# Mutations in a minibinder against Phytophthora Regulator of microtubule dynamics protein 1

Target sequence: MVSAEALQVDELNNDITFDRRELLNKLKEMHAAHPEDIGVIWRLTRACYDVSNLKATSDNEKKNLIYDAHDIIKKALDLTQDNAEVHNW

Starting binder: MSEEDIYYIIFIVLAKIFQAMERAEKKDGEDSDYYDLPDEFDIDKDEDGNFTISPIGYVKVKKDDPEKLDKVVENGIKQAQEAIKKLEEN

Co-folded model of the target and the binder:
């Protein structure tokens, strides 16, 4: 993950006044641009976890966010598994 | 052991790291600039075939140190993958 983007995301995450859904949307865009980047993947998974824990999040939306997080991890591992014989994480 | 077992174990490892981050985000005034994150896991399988994932070591990481945060998370994923390979060989 590019250090400048990582610092920006982590600063936003530490800012309790920044909207968790806006952070989730930002990370979705970053993931679309860098689908195999582990730094983006885990931060996106964390953002899904955080939004799912908001009081305003309905039970149905929470369920969908957990499915999304699982799918992101599964797709990431499918990509790294294709490269596992060449790269070690 | 299947690829779905790999996904499950990795998800549990990540959840434990995220829970530790969440707890640290509620701290006041002391080490409020740091997470205390699990960086070592005991991953095993019980007699019923259920996976057990237990943090057994922790590291302090600054909340604004993205490279070290990446390393802790990547190390947790690597431990999950290595544990699965070891369990498959037995």
């Amino acid at each position: 993950m590019v250090s400048a983007e990582a610092l920006q995301v982590d600063e936003l995450n530490n800012d309790i006044t920044f909207d968790r859904r806006e952070l989730l949307n930002k990370l979705k865009e970053m993931h679309a641009a860098h689908p195999e980047d582990i730094g983006v993947i885990w931060r996106l998974t964390r953002a899904c976890y955080d939004v799912s824990n908001l009081k305003a999040t309905s039970d149905n939306e929470k369920k969908n966010l957990i499915y999304d997080a699982h799918d992101i991890i599964k797709k990431a591992l499918d990509l790294t598994q294709d490269n596992a014989e060449v790269h070690n994480w | 052991m299947s690829e779905e077992d790999i996904y499950y174990i990795i998800f549990i490892v990540l959840a434990k790291i995220f829970q530790a981050m969440e707890r640290a985000e509620k701290k006041d005034g002391e080490d409020s600039d740091y997470y205390d994150l699990p960086d070592e896991f005991d991953i095993d399988k019980d007699e019923d075939g259920n996976f057990t994932i237990s943090p057994i070591g922790y590291v302090k990481v600054k909340k604004d140190d993205p490279e070290k945060l990446d390393k802790v998370v990547e190390n947790g994923i690597k431990q999950a993958q290595e544990a699965i390979k070891k369990l498959e060989e037995n």

Every structure and every effect on binding described here is a computational prediction, not a measurement.

## A15G

A15G outperforms the starting design in silico and becomes the current lead. Position 15 lies in the binder's first helix and makes no steady contact with the target as either alanine or glycine. Glycine usually destabilizes a helix, and the contacts do not explain the gain.

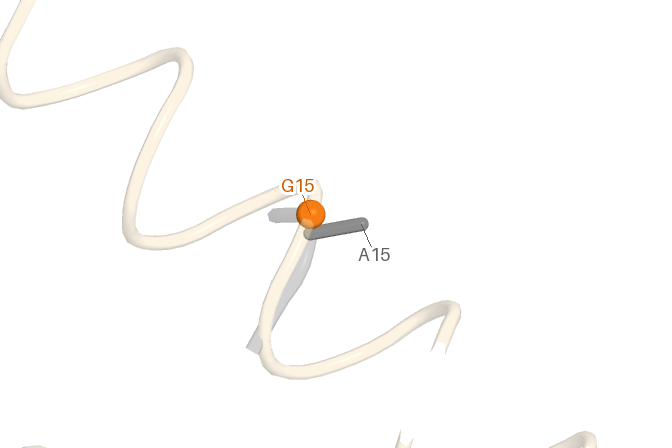
Close-up of A15G, with the old side chain in gray and the new in orange; target residues, blue in these close-ups, are too distant to be drawn here. These views use one predicted model apiece and draw its polar contacts as dashes; the text follows the consensus of the predictions, so the two can differ.

## D64N + P66L

The predicted effect of D64N + P66L is strongly negative, and neither mutation is kept. In the current lead, the binder's loop residue Asp64 only grazes target Leu7, while Pro66 in the second helix rests against target Ala6 and Leu7. The variant cannot be placed reliably on the target. Leucine may fit that spot less well than the compact proline ring, but the two mutations are not separated.

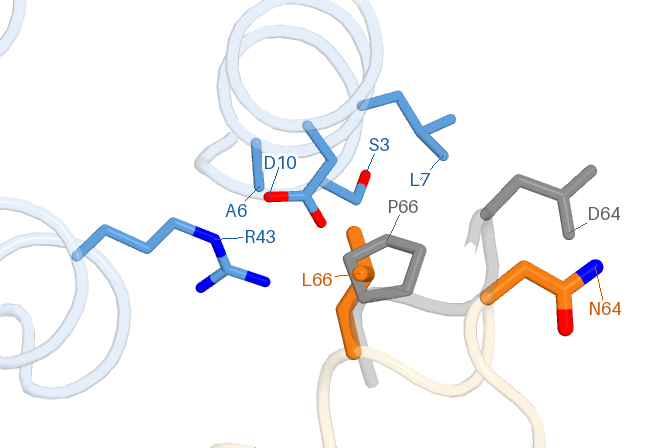
Close-up of P66L and D64N with target Ser3, Ala6, Leu7, Asp10 and Arg43.

## E25H + V73L

E25H + V73L underperforms by a wide margin in silico and is dropped. The lead's Glu25, in the first helix, brushes target Asn13 and Asn14, and its Val73, in the second, sits against target Trp42. The variant has no dependable binding mode, so either the lost charge or the reshaped hydrophobic side chain could be responsible.

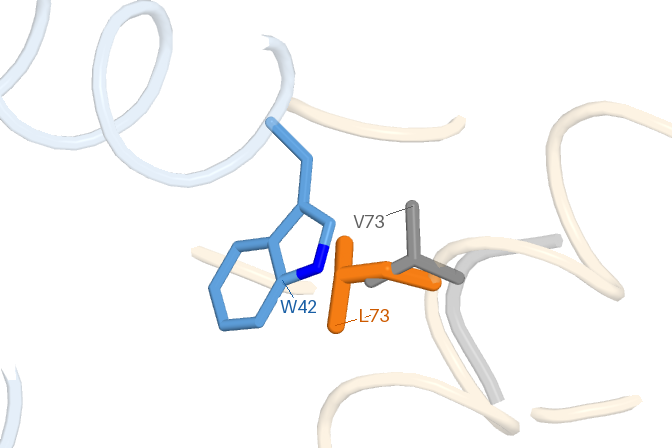
Close-up of V73L with target Trp42.

## P66K + V73M + E74W

P66K + V73M + E74W is predicted to be harmless but no improvement, so the lead stays. All three mutations are in the binder's second helix. Lys66 keeps proline's contact with target Ala6, gives up Leu7 and forms a salt bridge to target Asp10, though it also approaches the like-charged Arg43. Binder Met73 still meets target Trp42, and Trp74 extends the old glutamate's contact with target Ile38 to Ala76, Leu77 and Thr80.

In the first helix, binder Tyr7 gains target His70 and Ile73, and Ile10 replaces Leu14 against target Ile73, but Phe18 loses target Thr45 and Tyr49. Gains and losses may cancel. Evidently neither Pro66 nor Val73 is indispensable to the binder in this combination.

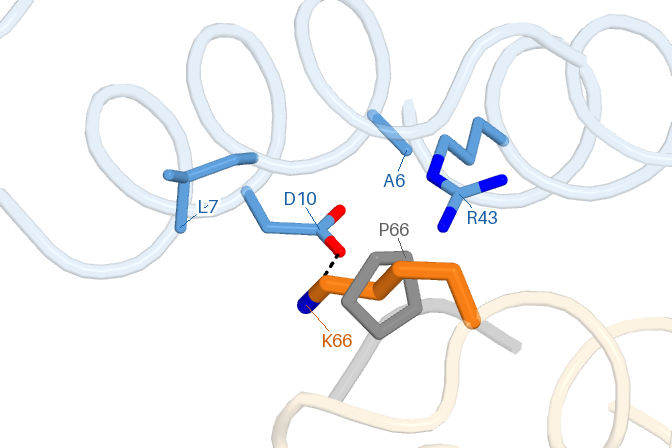
Close-up of P66K with target Ala6, Leu7, Asp10 and Arg43.

## Y7I + E22D + D64N

Y7I + E22D + D64N is predicted to be helpful, and the variant takes over as the current lead. In the binder's first helix, Tyr7 lay against target Lys74 and Leu77. Ile7 keeps both and adds target His70 and Ile73, suggesting that a branched aliphatic side chain suits this largely nonpolar patch. Binder Ile10 also takes over from Leu14 against target Ile73.

Binder Asp22 comes near target Asp50, a potentially repulsive pairing that Glu22 did not make, and Asn64 adds only a glancing contact with target Asn14. Ile7 is the most plausible contributor, though it is not tested alone. The tolerance of D64N here points toward P66L as the cause of the earlier loss.

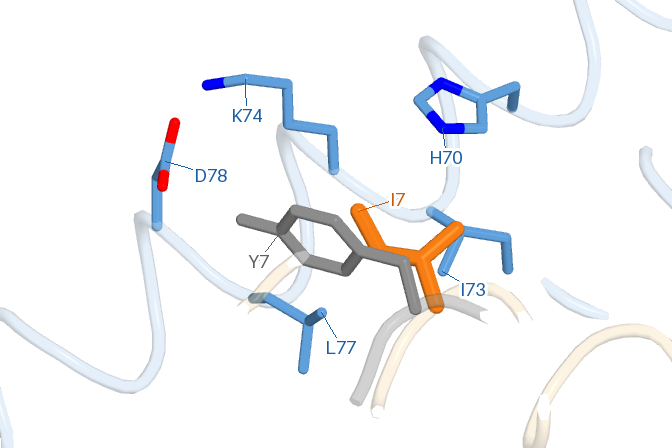
Close-up of Y7I with target His70, Ile73, Lys74, Leu77 and Asp78.

## M21E + E25S

M21E + E25S has a negative predicted effect and is not carried forward. Met21, in the binder's first helix, lies against target Trp42 and Arg46. Glu21 forms a salt bridge with that arginine but leaves the tryptophan, while Ser25 loses the faint contact of binder Glu25 with target Ile16. Binder Phe11 also parts from target His70, and Glu74 from target Ile38. A new ion pair seems a poor exchange for this packing.

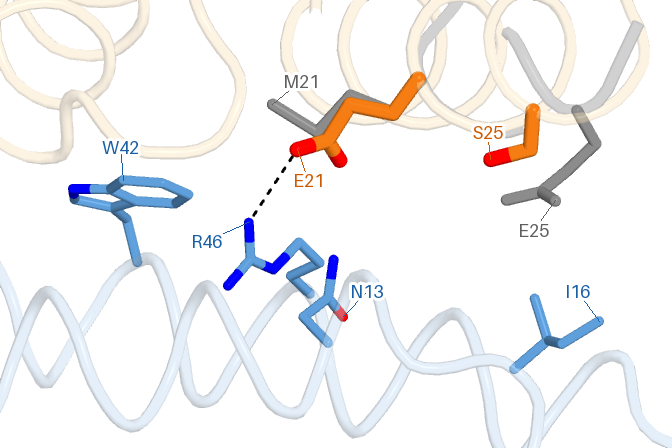
Close-up of M21E and E25S with target Asn13, Ile16, Trp42 and Arg46.

## I12S + I77V

In silico, I12S + I77V outperforms the current lead and replaces it. Position 12, in the binder's first helix, has no steady target contact before or after. In the second helix, the smaller Val77 preserves isoleucine's packing against target Trp89.

The differences appear elsewhere. Binder Phe11 reaches target Thr45, Asp22 and Glu25 both form salt bridges with target Arg46, and Glu3 no longer sits near the like-charged target Asp78. Binder Ile7 loses target Ile73 and Leu77. The smaller side chains may let the helices settle differently, but neither mutation can be credited alone.

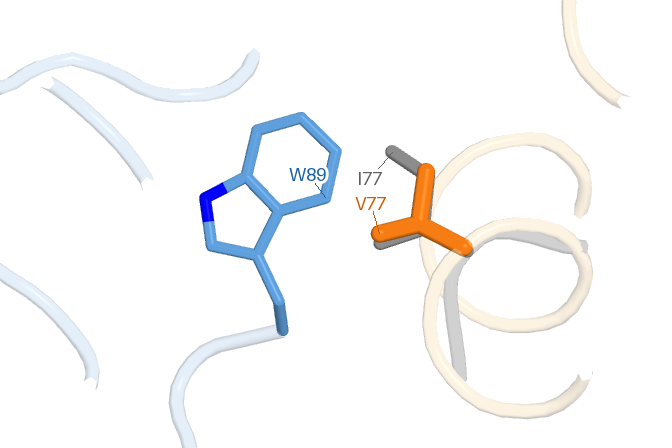
Close-up of I77V with target Trp89.

## E3D

The predicted effect of E3D is neutral, and the lead keeps its glutamate. Glu3, near the start of the binder's first helix, lies along target Lys74 and forms a salt bridge with it. The shorter aspartate makes no steady contact, and the bridges from binder Asp22 and Glu25 to target Arg46 also disappear. These ion pairs therefore seem to contribute little.

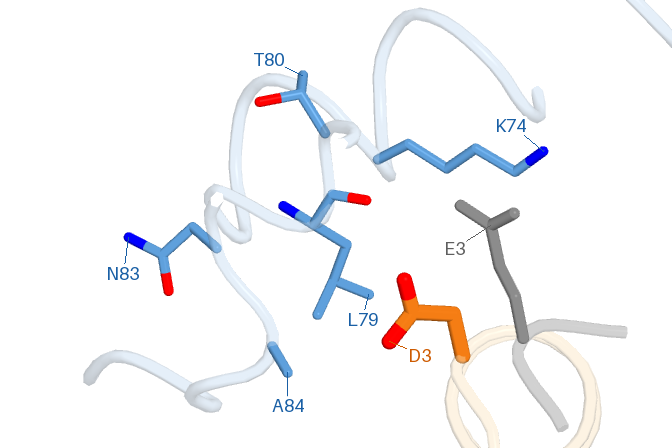
Close-up of E3D with target Lys74, Leu79, Thr80, Asn83 and Ala84.

## F18V

F18V is predicted to be very harmful and is discarded. Phe18, in the binder's first helix, packs against target Trp42, Thr45 and Arg46, and with valine no reliable complex emerges. Valine is hydrophobic too, but it probably lacks the reach and flat aromatic face to fill this site. As a single mutation, this is direct evidence that the predicted interface depends on Phe18.

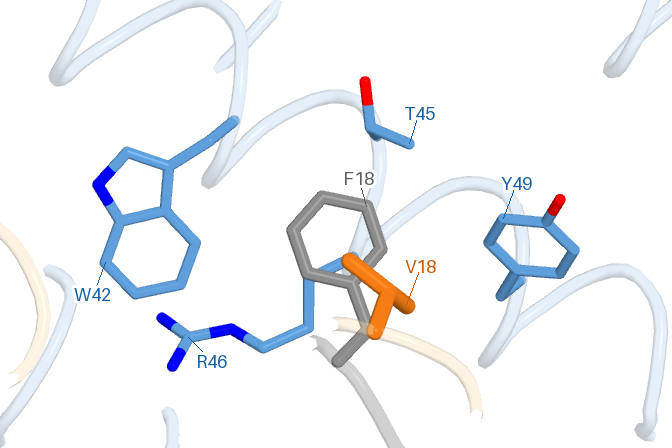
Close-up of F18V with target Trp42, Thr45, Arg46 and Tyr49.

## E3A + V73F + K78A

E3A + V73F + K78A underperforms heavily in silico, leaving the lead unchanged. Binder Ala3 loses the salt bridge to target Lys74 and only skims target His70. In the second helix, Phe73 still contacts target Trp42, while Ala78 gives up lysine's packing against target Trp89. The bridges to target Arg46 go, as does a hydrogen bond from binder Tyr35 to target Asn14, although binder Ile10 and Leu14 gain target Ile73.

Since E3D lost the same salt bridges harmlessly, the rigid bulk of Phe73 or the lost Trp89 contact is the likelier cause.

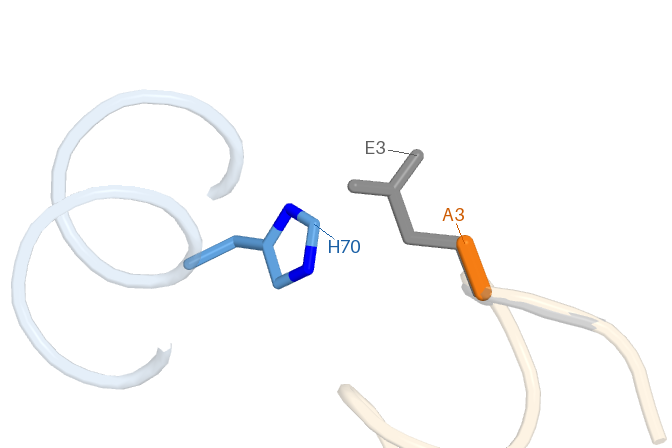
Close-up of E3A with target His70, the old binder laid onto the new pose.

## E3M + K63L + V77Y

The predicted effect of E3M + K63L + V77Y is sharply negative, and the variant is set aside. Binder Met3 trades target Lys74 for light contacts with Tyr67 and His70, and Leu63 loosens the loop's contact with target Asn14. Binder Tyr77 leaves target Trp89 for Ile73 and Leu77.

The whole binder shifts. Its Ile7, Ile10 and Phe11 lose target Lys74, Leu77 and Ile73, respectively, while Ile7 picks up target Tyr67 and Phe11 target Ile66. Tyrosine may be too large for the space beside Trp89, though it is not tested alone.

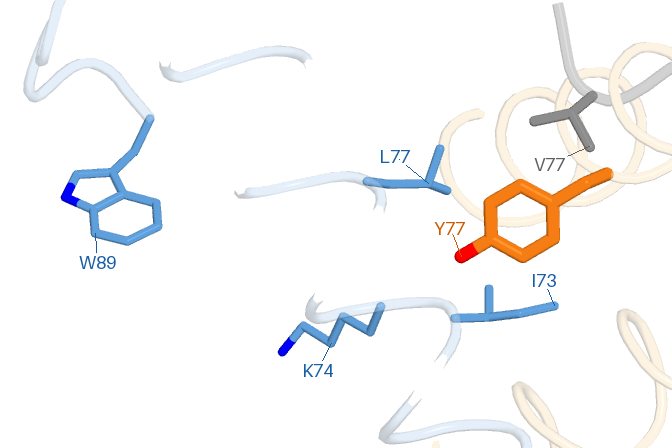
Close-up of V77Y with target Ile73, Lys74, Leu77 and Trp89.

## E3R

E3R is predicted to be harmful, so Glu3 stays. The binder's new arginine replaces the salt bridge to target Lys74 with a hydrogen bond to that residue's backbone and a bridge to target Asp78. Farther along the helix, binder Phe11 loses target Thr45, and Asp22 and Glu25 lose target Arg46. E3D shed those bridges without penalty, so the lost packing, or a positive charge beside target Lys74, may better explain the decline.

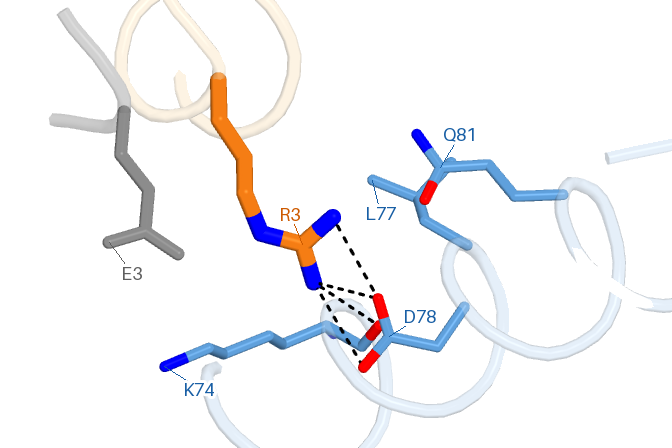
Close-up of E3R with target Lys74, Leu77, Asp78 and Gln81.

## Y35L + P66N + D70N

Y35L + P66N + D70N falls far below the current lead in silico and is not adopted. The lead's Tyr35, on a strand, hydrogen-bonds to target Asn14, and its Pro66 packs against target Ala6 and Leu7. Its Asp70, in the second helix, hydrogen-bonds to target Trp42 and pairs with target Arg43. With all three changed, the binder's placement is uncertain and the loss cannot be apportioned.

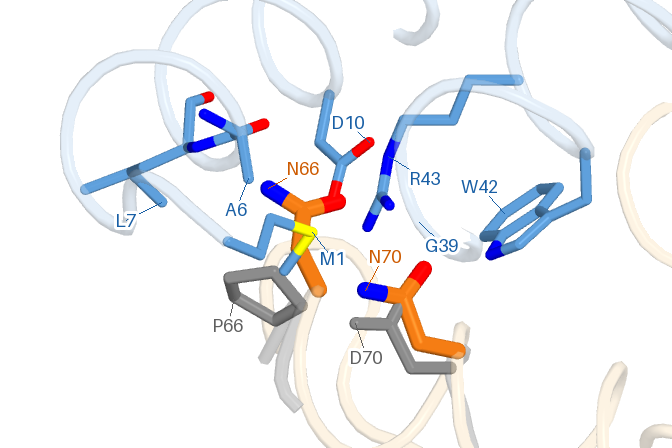
Close-up of P66N and D70N, laid onto the earlier design's pose, with target Met1, Ala6, Leu7, Asp10, Gly39, Trp42 and Arg43.

## L14V + K63R + K85R

L14V + K63R + K85R underperforms in silico, and the lead is retained. Binder Val14 loses leucine's marginal contacts with target Thr45 and Ile73. Binder Arg63 exchanges lysine's packing on target Asn14 for a hydrogen bond involving the backbone, and position 85 makes no steady contact either way. Binder Glu25 gains a hydrogen bond to target Asn13, but the bridges to target Arg46 and binder Glu74's contact with target Ile38 vanish. Thinner packing may outweigh the new hydrogen bonds.

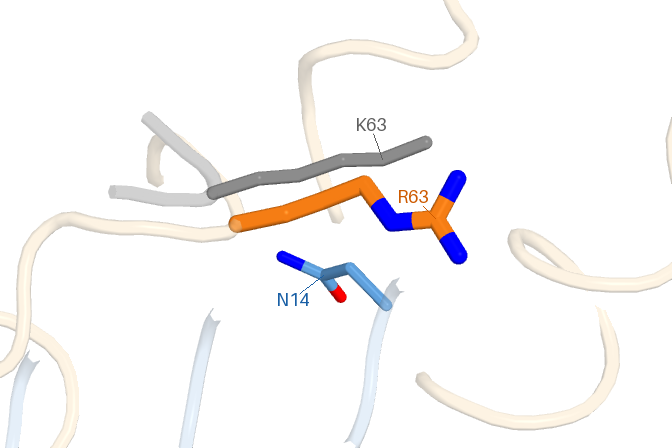
Close-up of K63R with target Asn14.

## I10L + M21A

I10L + M21A has a large negative predicted effect and is rejected. In the lead's first helix, Ile10 contacts target Leu77, and Met21 covers target Trp42 and Arg46. The variant yields no trustworthy pose. Alanine removes most of the methionine side chain, which fits the decline seen with M21E + E25S, but I10L could also contribute.

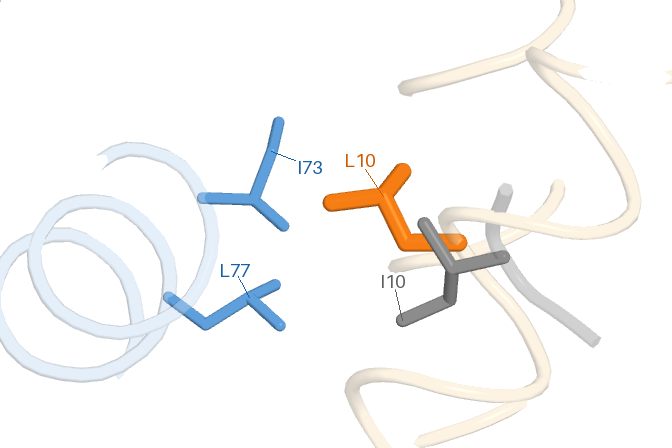
Close-up of I10L with target Ile73 and Leu77.

## D70Y + V77I + Q81I

D70Y + V77I + Q81I is predicted to be severely harmful, and the lead stands. All three sites are in the binder's second helix, where Asp70 engages target Trp42 and Arg43, Val77 meets target Trp89, and Gln81 grazes target Leu77 and Trp89. No convincing complex is obtained. Earlier leads carried Ile77, so suspicion falls mainly on the bulky, uncharged Tyr70, with Q81I unresolved.

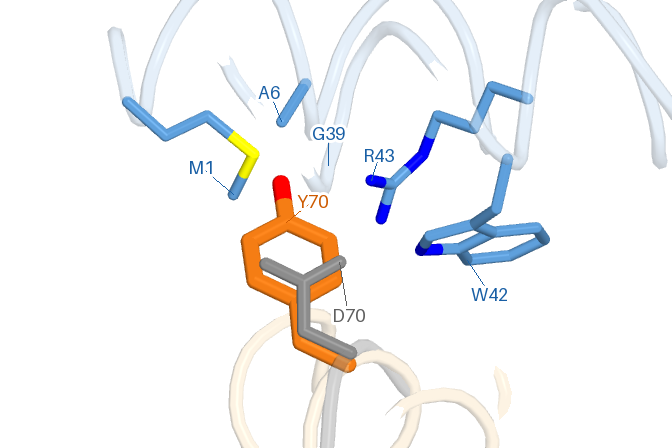
Close-up of D70Y, laid onto the earlier design's pose, with target Met1, Ala6, Gly39, Trp42 and Arg43.

## D70N

D70N alone has a strongly negative predicted effect and is not kept. The binder again lacks a well-defined position on the target. Asparagine is about the size of aspartate and can still hydrogen-bond, but it cannot form the salt bridge with target Arg43 and may accept the bond from target Trp42 less well. The charge therefore appears essential, and its loss could account for both earlier results involving binder position 70.

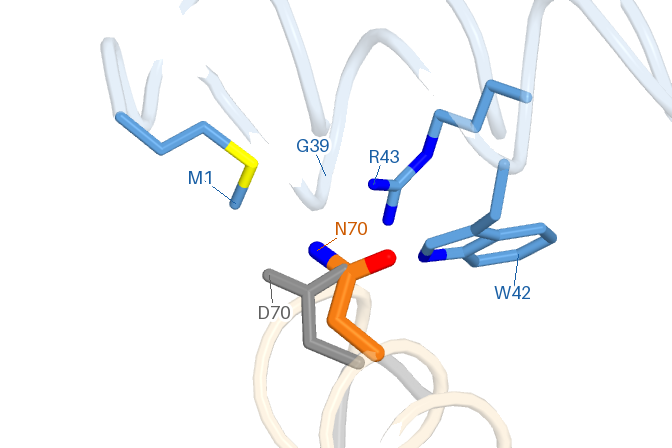
Close-up of D70N, laid onto the earlier design's pose, with target Met1, Gly39, Trp42 and Arg43.

## The final design

The best design carries Y7I + I12S + A15G + E22D + D64N + I77V. It far outperforms the starting binder in silico, and its interface is predicted with confidence.

Final binder: MSEEDIIYIIFSVLGKIFQAMDRAEKKDGEDSDYYDLPDEFDIDKDEDGNFTISPIGYVKVKKNDPEKLDKVVENGVKQAQEAIKKLEEN

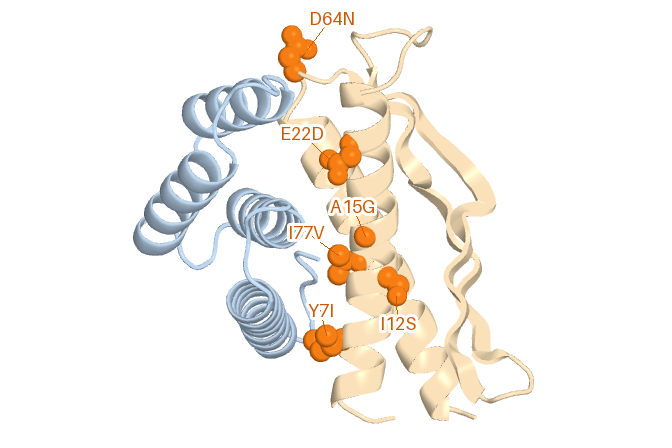
The final complex, with the target in pale blue, the binder in pale orange and side chains that differ from the start as orange spheres.

## What the predictions favor

The predicted interface centers on target Trp42, surrounded by binder Phe18, Met21, Leu69, Asp70 and Val73. The clearest preferences, each backed by a single mutation, are a large aromatic side chain at binder position 18 and a carboxylate at 70 facing target Trp42 and Arg43. Combined mutations also suggest keeping a long nonpolar side chain at binder position 21.

Around this core, the predictions favor hydrophobic residues at binder positions 7, 10 and 11 along the target helix bearing His70, Ile73, Lys74 and Leu77, and a small branched residue at 77 against target Trp89. At binder position 73, valine works and methionine is tolerated, whereas variants with leucine or phenylalanine fare badly. At 66, proline or lysine is accommodated. None of these preferences is isolated by a single mutation.

The changes to avoid are shrinking binder Phe18, neutralizing Asp70, placing arginine at position 3 and, less certainly, adding aromatic bulk at 73 or 77. The salt bridges to target Lys74 and Arg46 appear dispensable, and the predictions give no reason to trade packing around target Trp42 for more of them.